The surface that this nanobody covered on S100-B, a small calcium-binding protein, was mostly helical: a patch of aromatic and aliphatic side chains, with a few polar and acidic residues alongside.

The target sequence was: MSELEKAMIAIIEAFHQYSGKEGDKHKLKKSELKELINNELSHFLGEIKDQETVDKVMEALDCDGDAECDFQEFVAFIAMVTAACHEFFEQE

The nanobody began as: QLQLVESGGGLVQAGGSMRLSCAASGSPFFYEEGWHRQAPGKQRELVAAILGEFTRYDDSVKGRFTISRDNTKNTVYLQMNSLKVEDTAVYYCARRDLLRARPDYWGQGTQVTVSS

A model of the two together, with the target as the first chain:
């Protein structure tokens, strides 16, 4: 299994680790998304410390308006973060 | 509404140091923060940017300038050392929403003048 394939699996596993805690295990609610970001992405994005920030992030990601983040929306979020961070790695 | 307020500019002799500050009114989450500068007759250019724990710099300032962030004060700093006359410009802090290619929030700017 390649390093790229391992990374893709890690993305899938992170989503299911946090989405499976309560309710619809195929979607992330606000509290689960905040926990995922703070535990798994804090070095890239910093920590979410207030509810208003969680609300803004969820609003930006929730394409279908159900106040939850599905896997497709989550993958789009990861792609945006990766693209933003890529600029910091390729400054040679 | 998001506001960015620069401070710390002024007159300094070549070889000197100066620190610029940018106080922001909103959460930095999901924003790249940075400093840009514009010298007379030139286009505004990126000087330094910070996102989370990552920093990047224009080649002309690498090793001389350091961008940093104080999360408790919601403030971004630009430490400028070994200043040169060509660093003379108006310096602007900016925030770029990660969904955008260019900054969507700008401060009013602070003049930095480096004399020989």
């Amino acid at each position: 299994m390649s390093e790229l394939e391992k990374a893709m699996i890690a993305i899938i596993e992170a989503f299911h680790q946090y989405s499976g805690k309560e309710g619809d295990k195929h979607k992330l609610k606000k509290s689960e998304l905040k926990e995922l970001i703070n535990n798994e992405l804090s070095h890239f994005l910093g920590e979410i410390k207030d509810q208003e920030t969680v609300d803004k992030v969820m609003e930006a990601l929730d394409c279908d308006g159900d106040a939850e983040c599905d896997f497709q929306e989550f993958v789009a979020f990861i792609a945006m973060v990766t693209a933003a961070c890529h600029e910091f790695f390729e400054q040679e | 509404q998001l506001q960015l307020v620069e401070s710390g500019g002024g007159l300094v002799q070549a070889g000197g140091s100066m620190r610029l500050s940018c106080a922001a009114s909103g959460s930095p989450f999901f924003y790249e923060e940075g400093w840009h500068r514009q010298a007379p007759g030139k286009q505004r250019e990126l000087v330094a940017a910070i996102l989370g724990e990552f920093t990047r710099y224009d080649d002309s300032v690498k090793g001389r300038f350091t961008i940093s962030r104080d999360n408790t004060k919601n403030t971004v700093y630009l430490q400028m050392n070994s200043l040169k006359v060509e660093d003379t410009a108006v310096y602007y802090c900016a925030r770029r929403d990660l969904l955008r290619a260019r900054p969507d929030y700008w401060g009013q700017g602070t003049q930095v003048t480096v004399s020989s």

The structures and binding effects, however plausible, were all computed and never measured. Residues were numbered sequentially along each chain, with no antibody scheme, and every substitution was in the binder.

At the start, F29 and F30 of CDR1 lay against hydrophobic target residues, including L45, V57 and F77. CDR2 gathered A49, L51, F54 and R56 around the target's F88, while L98 and L99 of CDR3 met the target's A84 and M80. This design was the first running best.

The predicted affinity conferred by F30Y/R56L trailed that of the running best. F30 had rested on the target's F77, while R56 had formed a salt bridge with the target's E87 and touched its F88 and Q91. The mutant could not be placed reliably, so its contacts were unknown. A hydroxyl in oily surroundings could have been the cost, as could the missing charge.

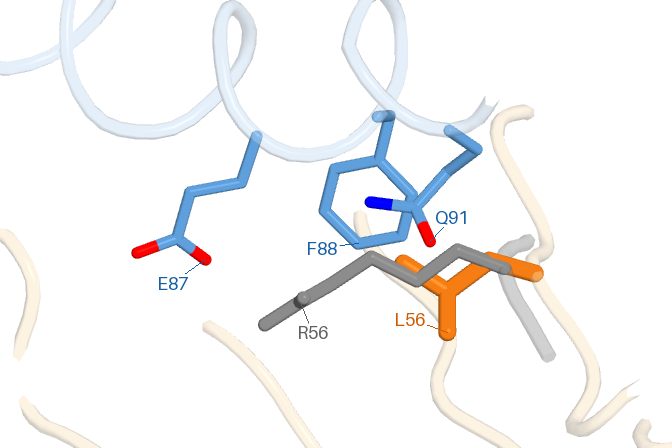
R56L is shown with the old side chain in gray, the new one in orange, and target residues E87, F88 and Q91 in blue. In every panel, a dashed line is a polar contact in that particular model; the text follows the consensus of the predictions, so the two can differ.

With F54R/R96N, binding was expected to decrease. F54 had sat among the target's F44, C85, F88 and F89, and R96 in CDR3 had paired with the target's E87. No dependable pose emerged, but putting a charge into an aromatic cluster while removing a salt bridge offered two plausible penalties.

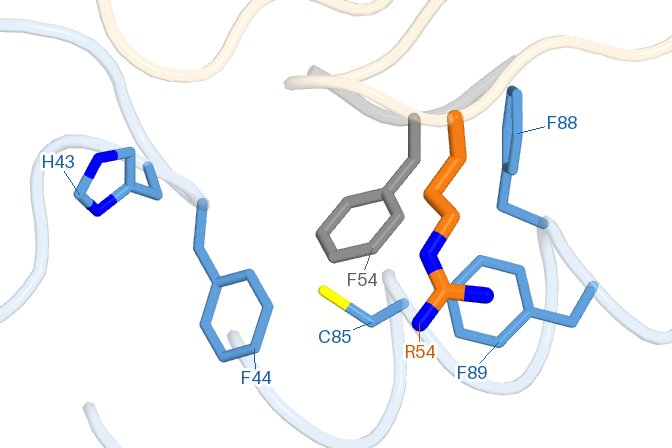
F54R is shown with target residues H43, F44, C85, F88 and F89.

Against L51F/R56V, the running best was predicted to remain by far the better binder. L51 had fitted against the target's A84, C85 and F88. The new arrangement was uncertain, though a rigid ring may have fitted that space poorly, and valine could not replace arginine's charge.

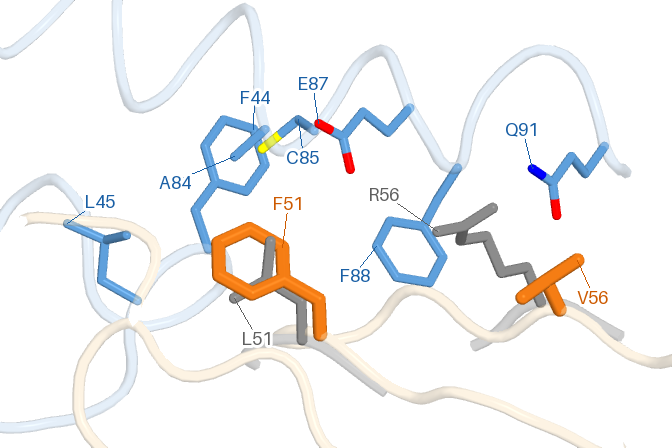
L51F/R56V is shown with target residues including A84, C85, E87 and F88.

Following E53N/R56S, the binder was modelled as binding more weakly. E53 in CDR2 had leaned on the target's H43, and their backbones had shared a hydrogen bond. Asparagine could in principle keep that bond, which cast some suspicion on losing the long arginine, but there was no trustworthy structure to settle it.

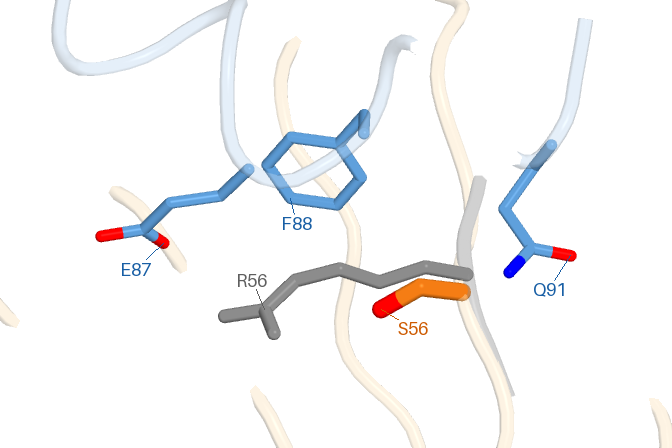
R56S is shown beside target residues E87, F88 and Q91.

The computed affinity of L51F/R56H fell short of the running best's, again without a clear pose. Both original side chains had touched the target's F88. Histidine, shorter than arginine and mostly neutral, was probably a poor substitute in the salt bridge to the target's E87.

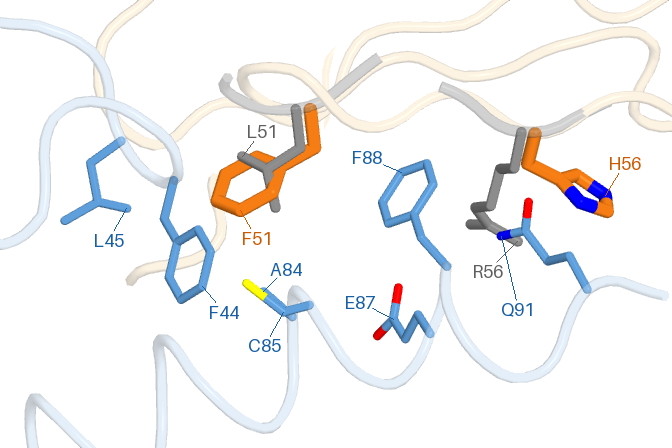
L51F/R56H is shown with target residues including A84, C85, E87 and F88.

Once L51Q/E53Y was considered, binding was expected to drop sharply. Glutamine put a polar amide where leucine had met the target's A84, C85 and F88, and tyrosine added bulk at the position next to the target's H43. Burying an amide without partners is costly, though the uncertain placement left that explanation a guess.

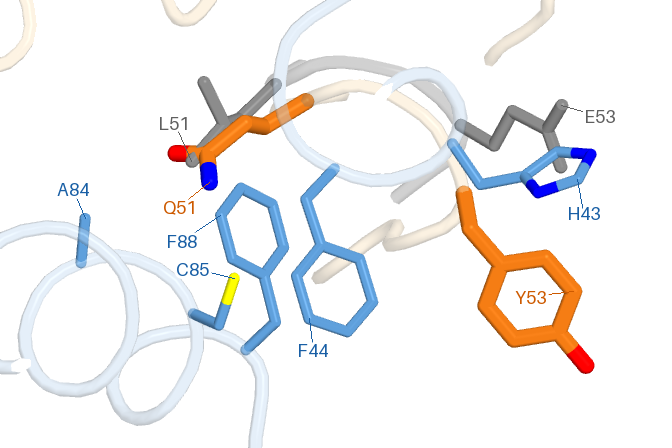
L51Q/E53Y is shown with target residues H43, F44, A84, C85 and F88.

F30R/I50Q left the running best far ahead in predicted binding. I50 in CDR2 had only grazed the target's F88, whereas F30 had lain against the target's F77. The mutant found no convincing position. Arginine probably suited the hydrophobic patch badly, and glutamine may have unsettled CDR2 itself.

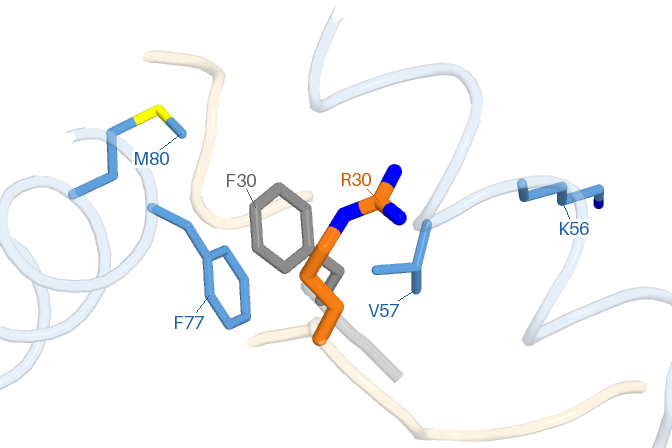
F30R is shown with target residues K56, V57, F77 and M80.

Following G52F/E53D, predicted binding was weaker. G52 in CDR2 had just brushed the target's H43 and F44, and E53 had held on to that same histidine. The new contacts could not be established, but a large ring beside a shortened acid may have distorted this turn.

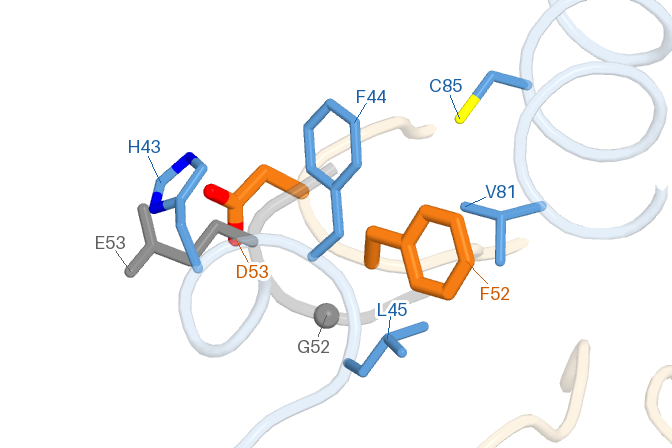
G52F/E53D is shown with target residues including H43, F44 and L45.

The affinity predicted for A49W/L51I lagged behind that of the running best, still the starting design. A49 and L51 had both touched the target's F88. With no reliable pose, one could only suspect that extra bulk and altered branching disturbed the fit around that ring.

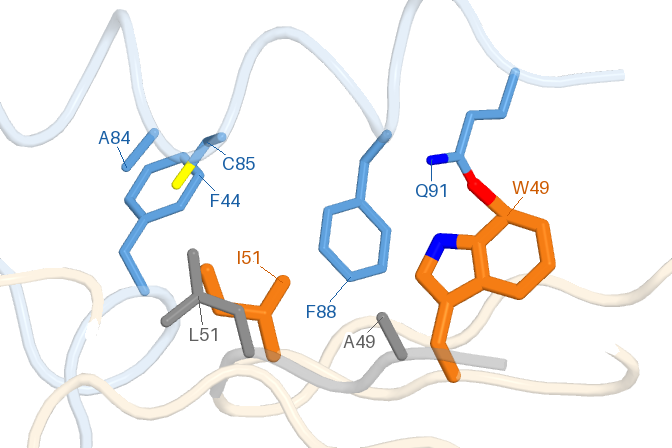
A49W/L51I is shown with target residues F44, A84, C85, F88 and Q91.

With G52N/D104Y, binding was expected to increase. Where glycine had made little contact, N52 hydrogen-bonded to the backbone of the target's F44 and rested on its L45. Position 104 in CDR3 had no steady contact before or after. Elsewhere, F30 gained the target's F44, while S27 and E53 lost their hydrogen bonds to the target's T53 and H43. A small amide satisfying the target's backbone seemed the likelier benefit, though it was not tested alone. Both substitutions were carried forward.

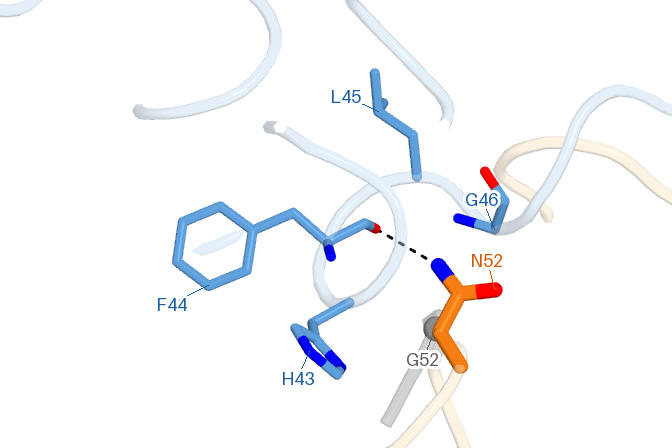
G52N is shown with target residues H43, F44, L45 and G46.

When E32Y/A101P went ahead, the running best was outperformed in predicted binding. E32 in CDR1 had touched the target's F88, and in the starting model it had lain near the like-charged E87. Y32 kept the F88 contact, lay against E87, and hydrogen-bonded to the target's E87 and Q91, plausibly replacing repulsion with attraction. Position 101 in CDR3 made no lasting contact either way. F30 picked up the target's I48 and V57 as F29 let go of its L45, G46 and V57, and the binder's framework L46 reached the target's Q91. This mutant became the running best.

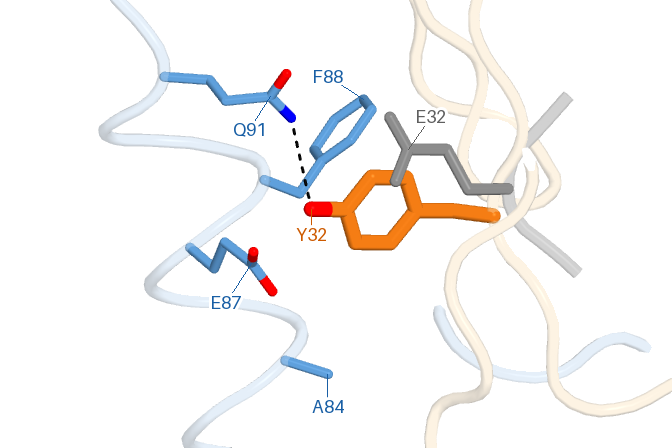
E32Y is shown with target residues A84, E87, F88 and Q91.

The modelled affinity of A49W/I50F trailed that of the new running best. W49 kept alanine's contact with the target's F88 and added packing and a hydrogen bond to its Q91, while F50, like isoleucine, hardly reached F88. However, Y32 lost its bond to the target's E87, and the shift of F29 and F30 was reversed. The larger side chains may have gained contacts at their neighbours' expense.

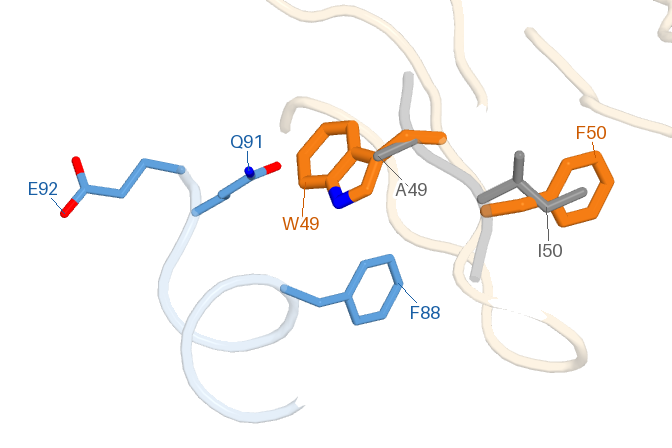
A49W/I50F is shown with target residues F88, Q91 and E92.

Once F30L/R102G was introduced, binding was expected to rise. F30 had by then covered the target's L45, I48, T53 and V57, and leucine kept only L45 and V57. Yet F29 regained those same two residues and N52 also touched L45, although Y32 stopped packing against the target's E87. Perhaps the smaller hydrophobic side chain let F29 settle in. Position 102 in CDR3 had no stable contact in either form, but glycine could have helped through the loop's shape. Both were kept.

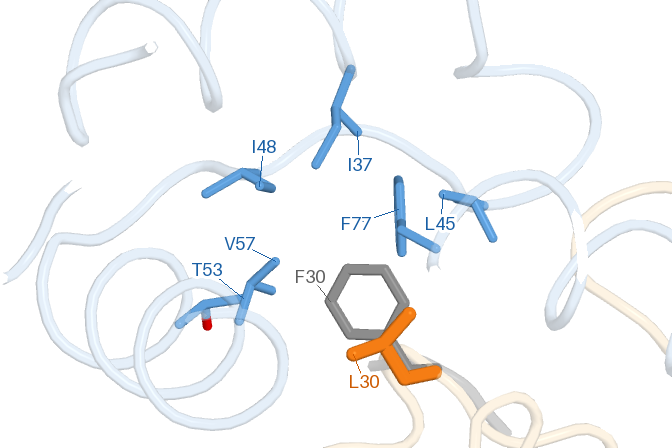
F30L is shown with target residues including L45, I48, T53 and V57.

Against Y32E/G102R, the running best remained the stronger predicted binder. Glutamate still touched the target's F88 but gave up tyrosine's hydrogen bonds to its E87 and Q91. R102 formed a salt bridge with E87 where glycine had offered nothing, and F29 gained the target's I37. Apparently these did not make up for an acid returning to an acidic neighbourhood.

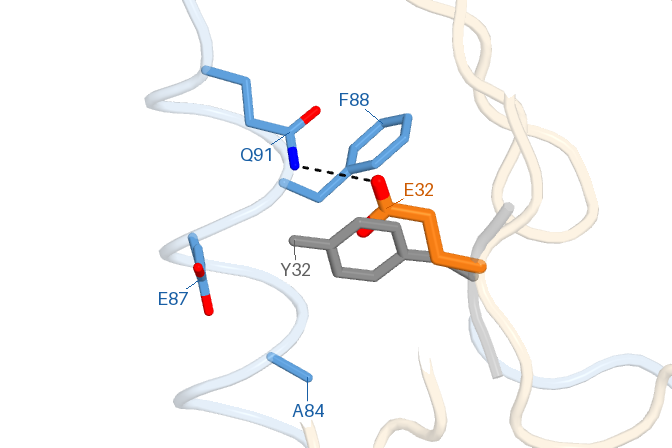
Y32E is shown with target residues A84, E87, F88 and Q91.

Following L98F/P103A, the binder was predicted to bind more strongly. L98 had reached only the target's A84, whereas F98 spanned its L45, V81 and A84. L30 also gained the target's F77, and L51 its F44. The ring probably filled this hydrophobic space more fully, although position 103, with no steady contact before or after, may have altered CDR3's shape. The pair joined the running best.

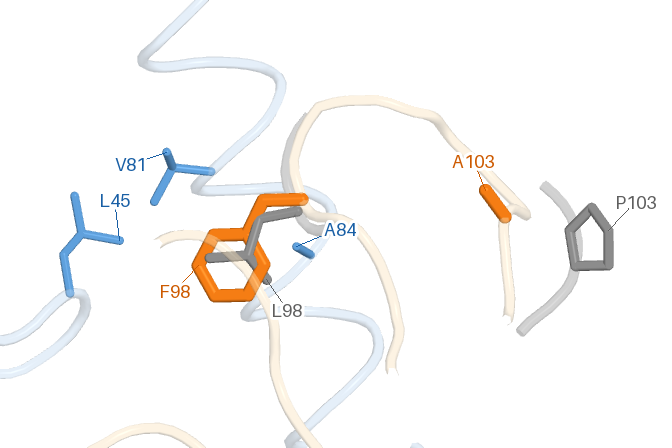
L98F/P103A is shown with target residues L45, V81 and A84.

The computed affinity conferred by E53R/F54V fell far below that of the running best. E53 had touched and hydrogen-bonded to the target's H43, but arginine found no steady partner. F54 had contacted the target's F44, F88 and F89, and valine retained only F88. L51 and N52 also lost packing against the target's F44, and L51 against its C85, suggesting that much of CDR2 had loosened.

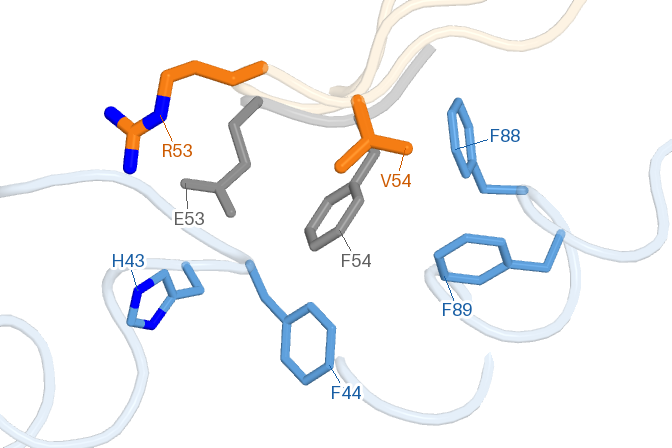
E53R/F54V is shown with target residues H43, F44, F88 and F89.

With Y32E/F98L, binding was expected to decline. Position 32 lost its hydrogen bonds to the target's E87 and Q91, and position 98 withdrew from the target's L45 and V81. L30 and L51 shed hydrophobic contacts too. A new salt bridge from R56 to the target's E92, and a hydrogen bond from R96 to the backbone of its A84, seemed insufficient compensation.

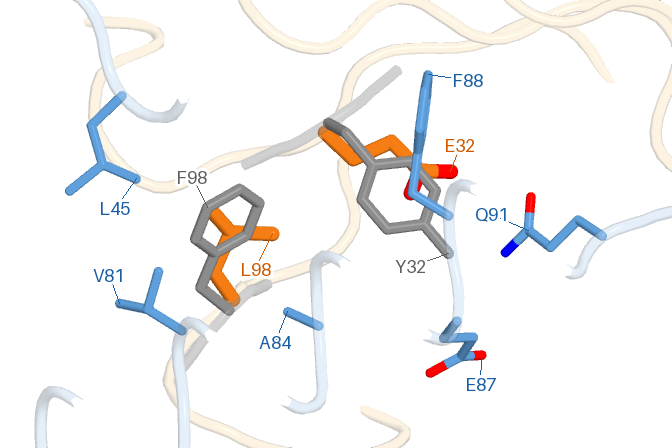
Y32E/F98L is shown with target residues L45, V81, A84, E87, F88 and Q91.

I50L/N52D left the running best a much better binder by prediction. I50 had only skimmed the target's F88, but N52 had by then hydrogen-bonded to the backbone of the target's S42 and H43 and rested on its H43 and F44. Aspartate's side chain cannot donate hydrogen bonds and would repel backbone carbonyls. That was a plausible cause, though the mutant had no reliable pose and leucine could have contributed.

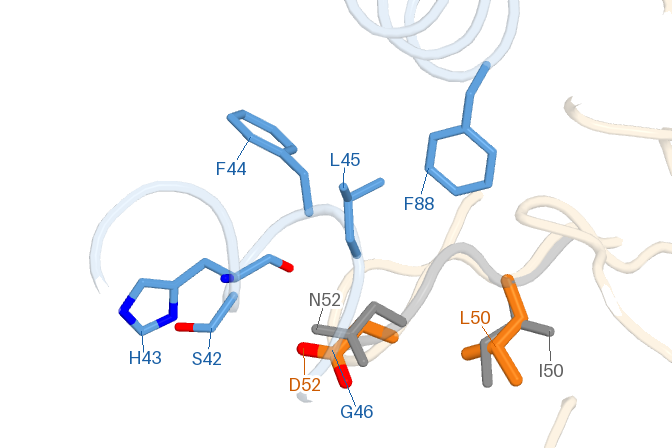
I50L/N52D is shown laid onto the earlier design's pose, with target residues including S42, H43, F44 and F88.

The best design overall carried F30L/E32Y/G52N/L98F/A101P/R102G/P103A/D104Y. It was predicted to bind far better than the start, with moderate confidence in its modelled interface.

Its sequence was: QLQLVESGGGLVQAGGSMRLSCAASGSPFLYYEGWHRQAPGKQRELVAAILNEFTRYDDSVKGRFTISRDNTKNTVYLQMNSLKVEDTAVYYCARRDFLRPGAYYWGQGTQVTVSS

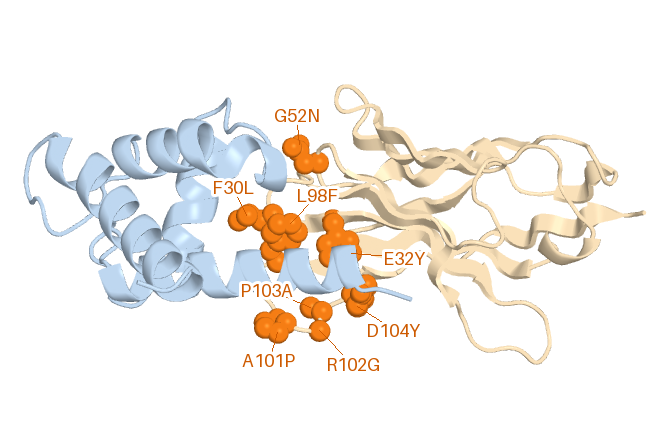
The whole final complex is shown with the target in pale blue, the binder in pale orange, and side chains that differ from the start as orange spheres.

So what did this target want from a binder? Since substitutions came in pairs, the lessons for single positions remained inferences. The predictions favored a well-fitted hydrophobic core: F29 and the smaller L30 over the target's L45 and V57, F98 across its L45, V81 and A84, and L99 on its F77 and M80. Around the target's F88, they favored a small A49, leucine at 51 and an aromatic F54.

Beside that core, they favored hydrogen-bond donors and positive charge. N52 met the target's backbone, Y32 its E87 and Q91, and R96 and, in the final model, Y104 also engaged E87. R56 ended up against the target's F88 and F89, bonded to the F88 backbone, so its value may have gone beyond its early salt bridge. The acidic E53 had a place beside the target's H43.

The predictions went against mutants with acids at binder positions 32 or 52, polar or charged groups at 30, 51 or 54, large rings at 49, 51 or 52, or any of the tested replacements for E53 and R56.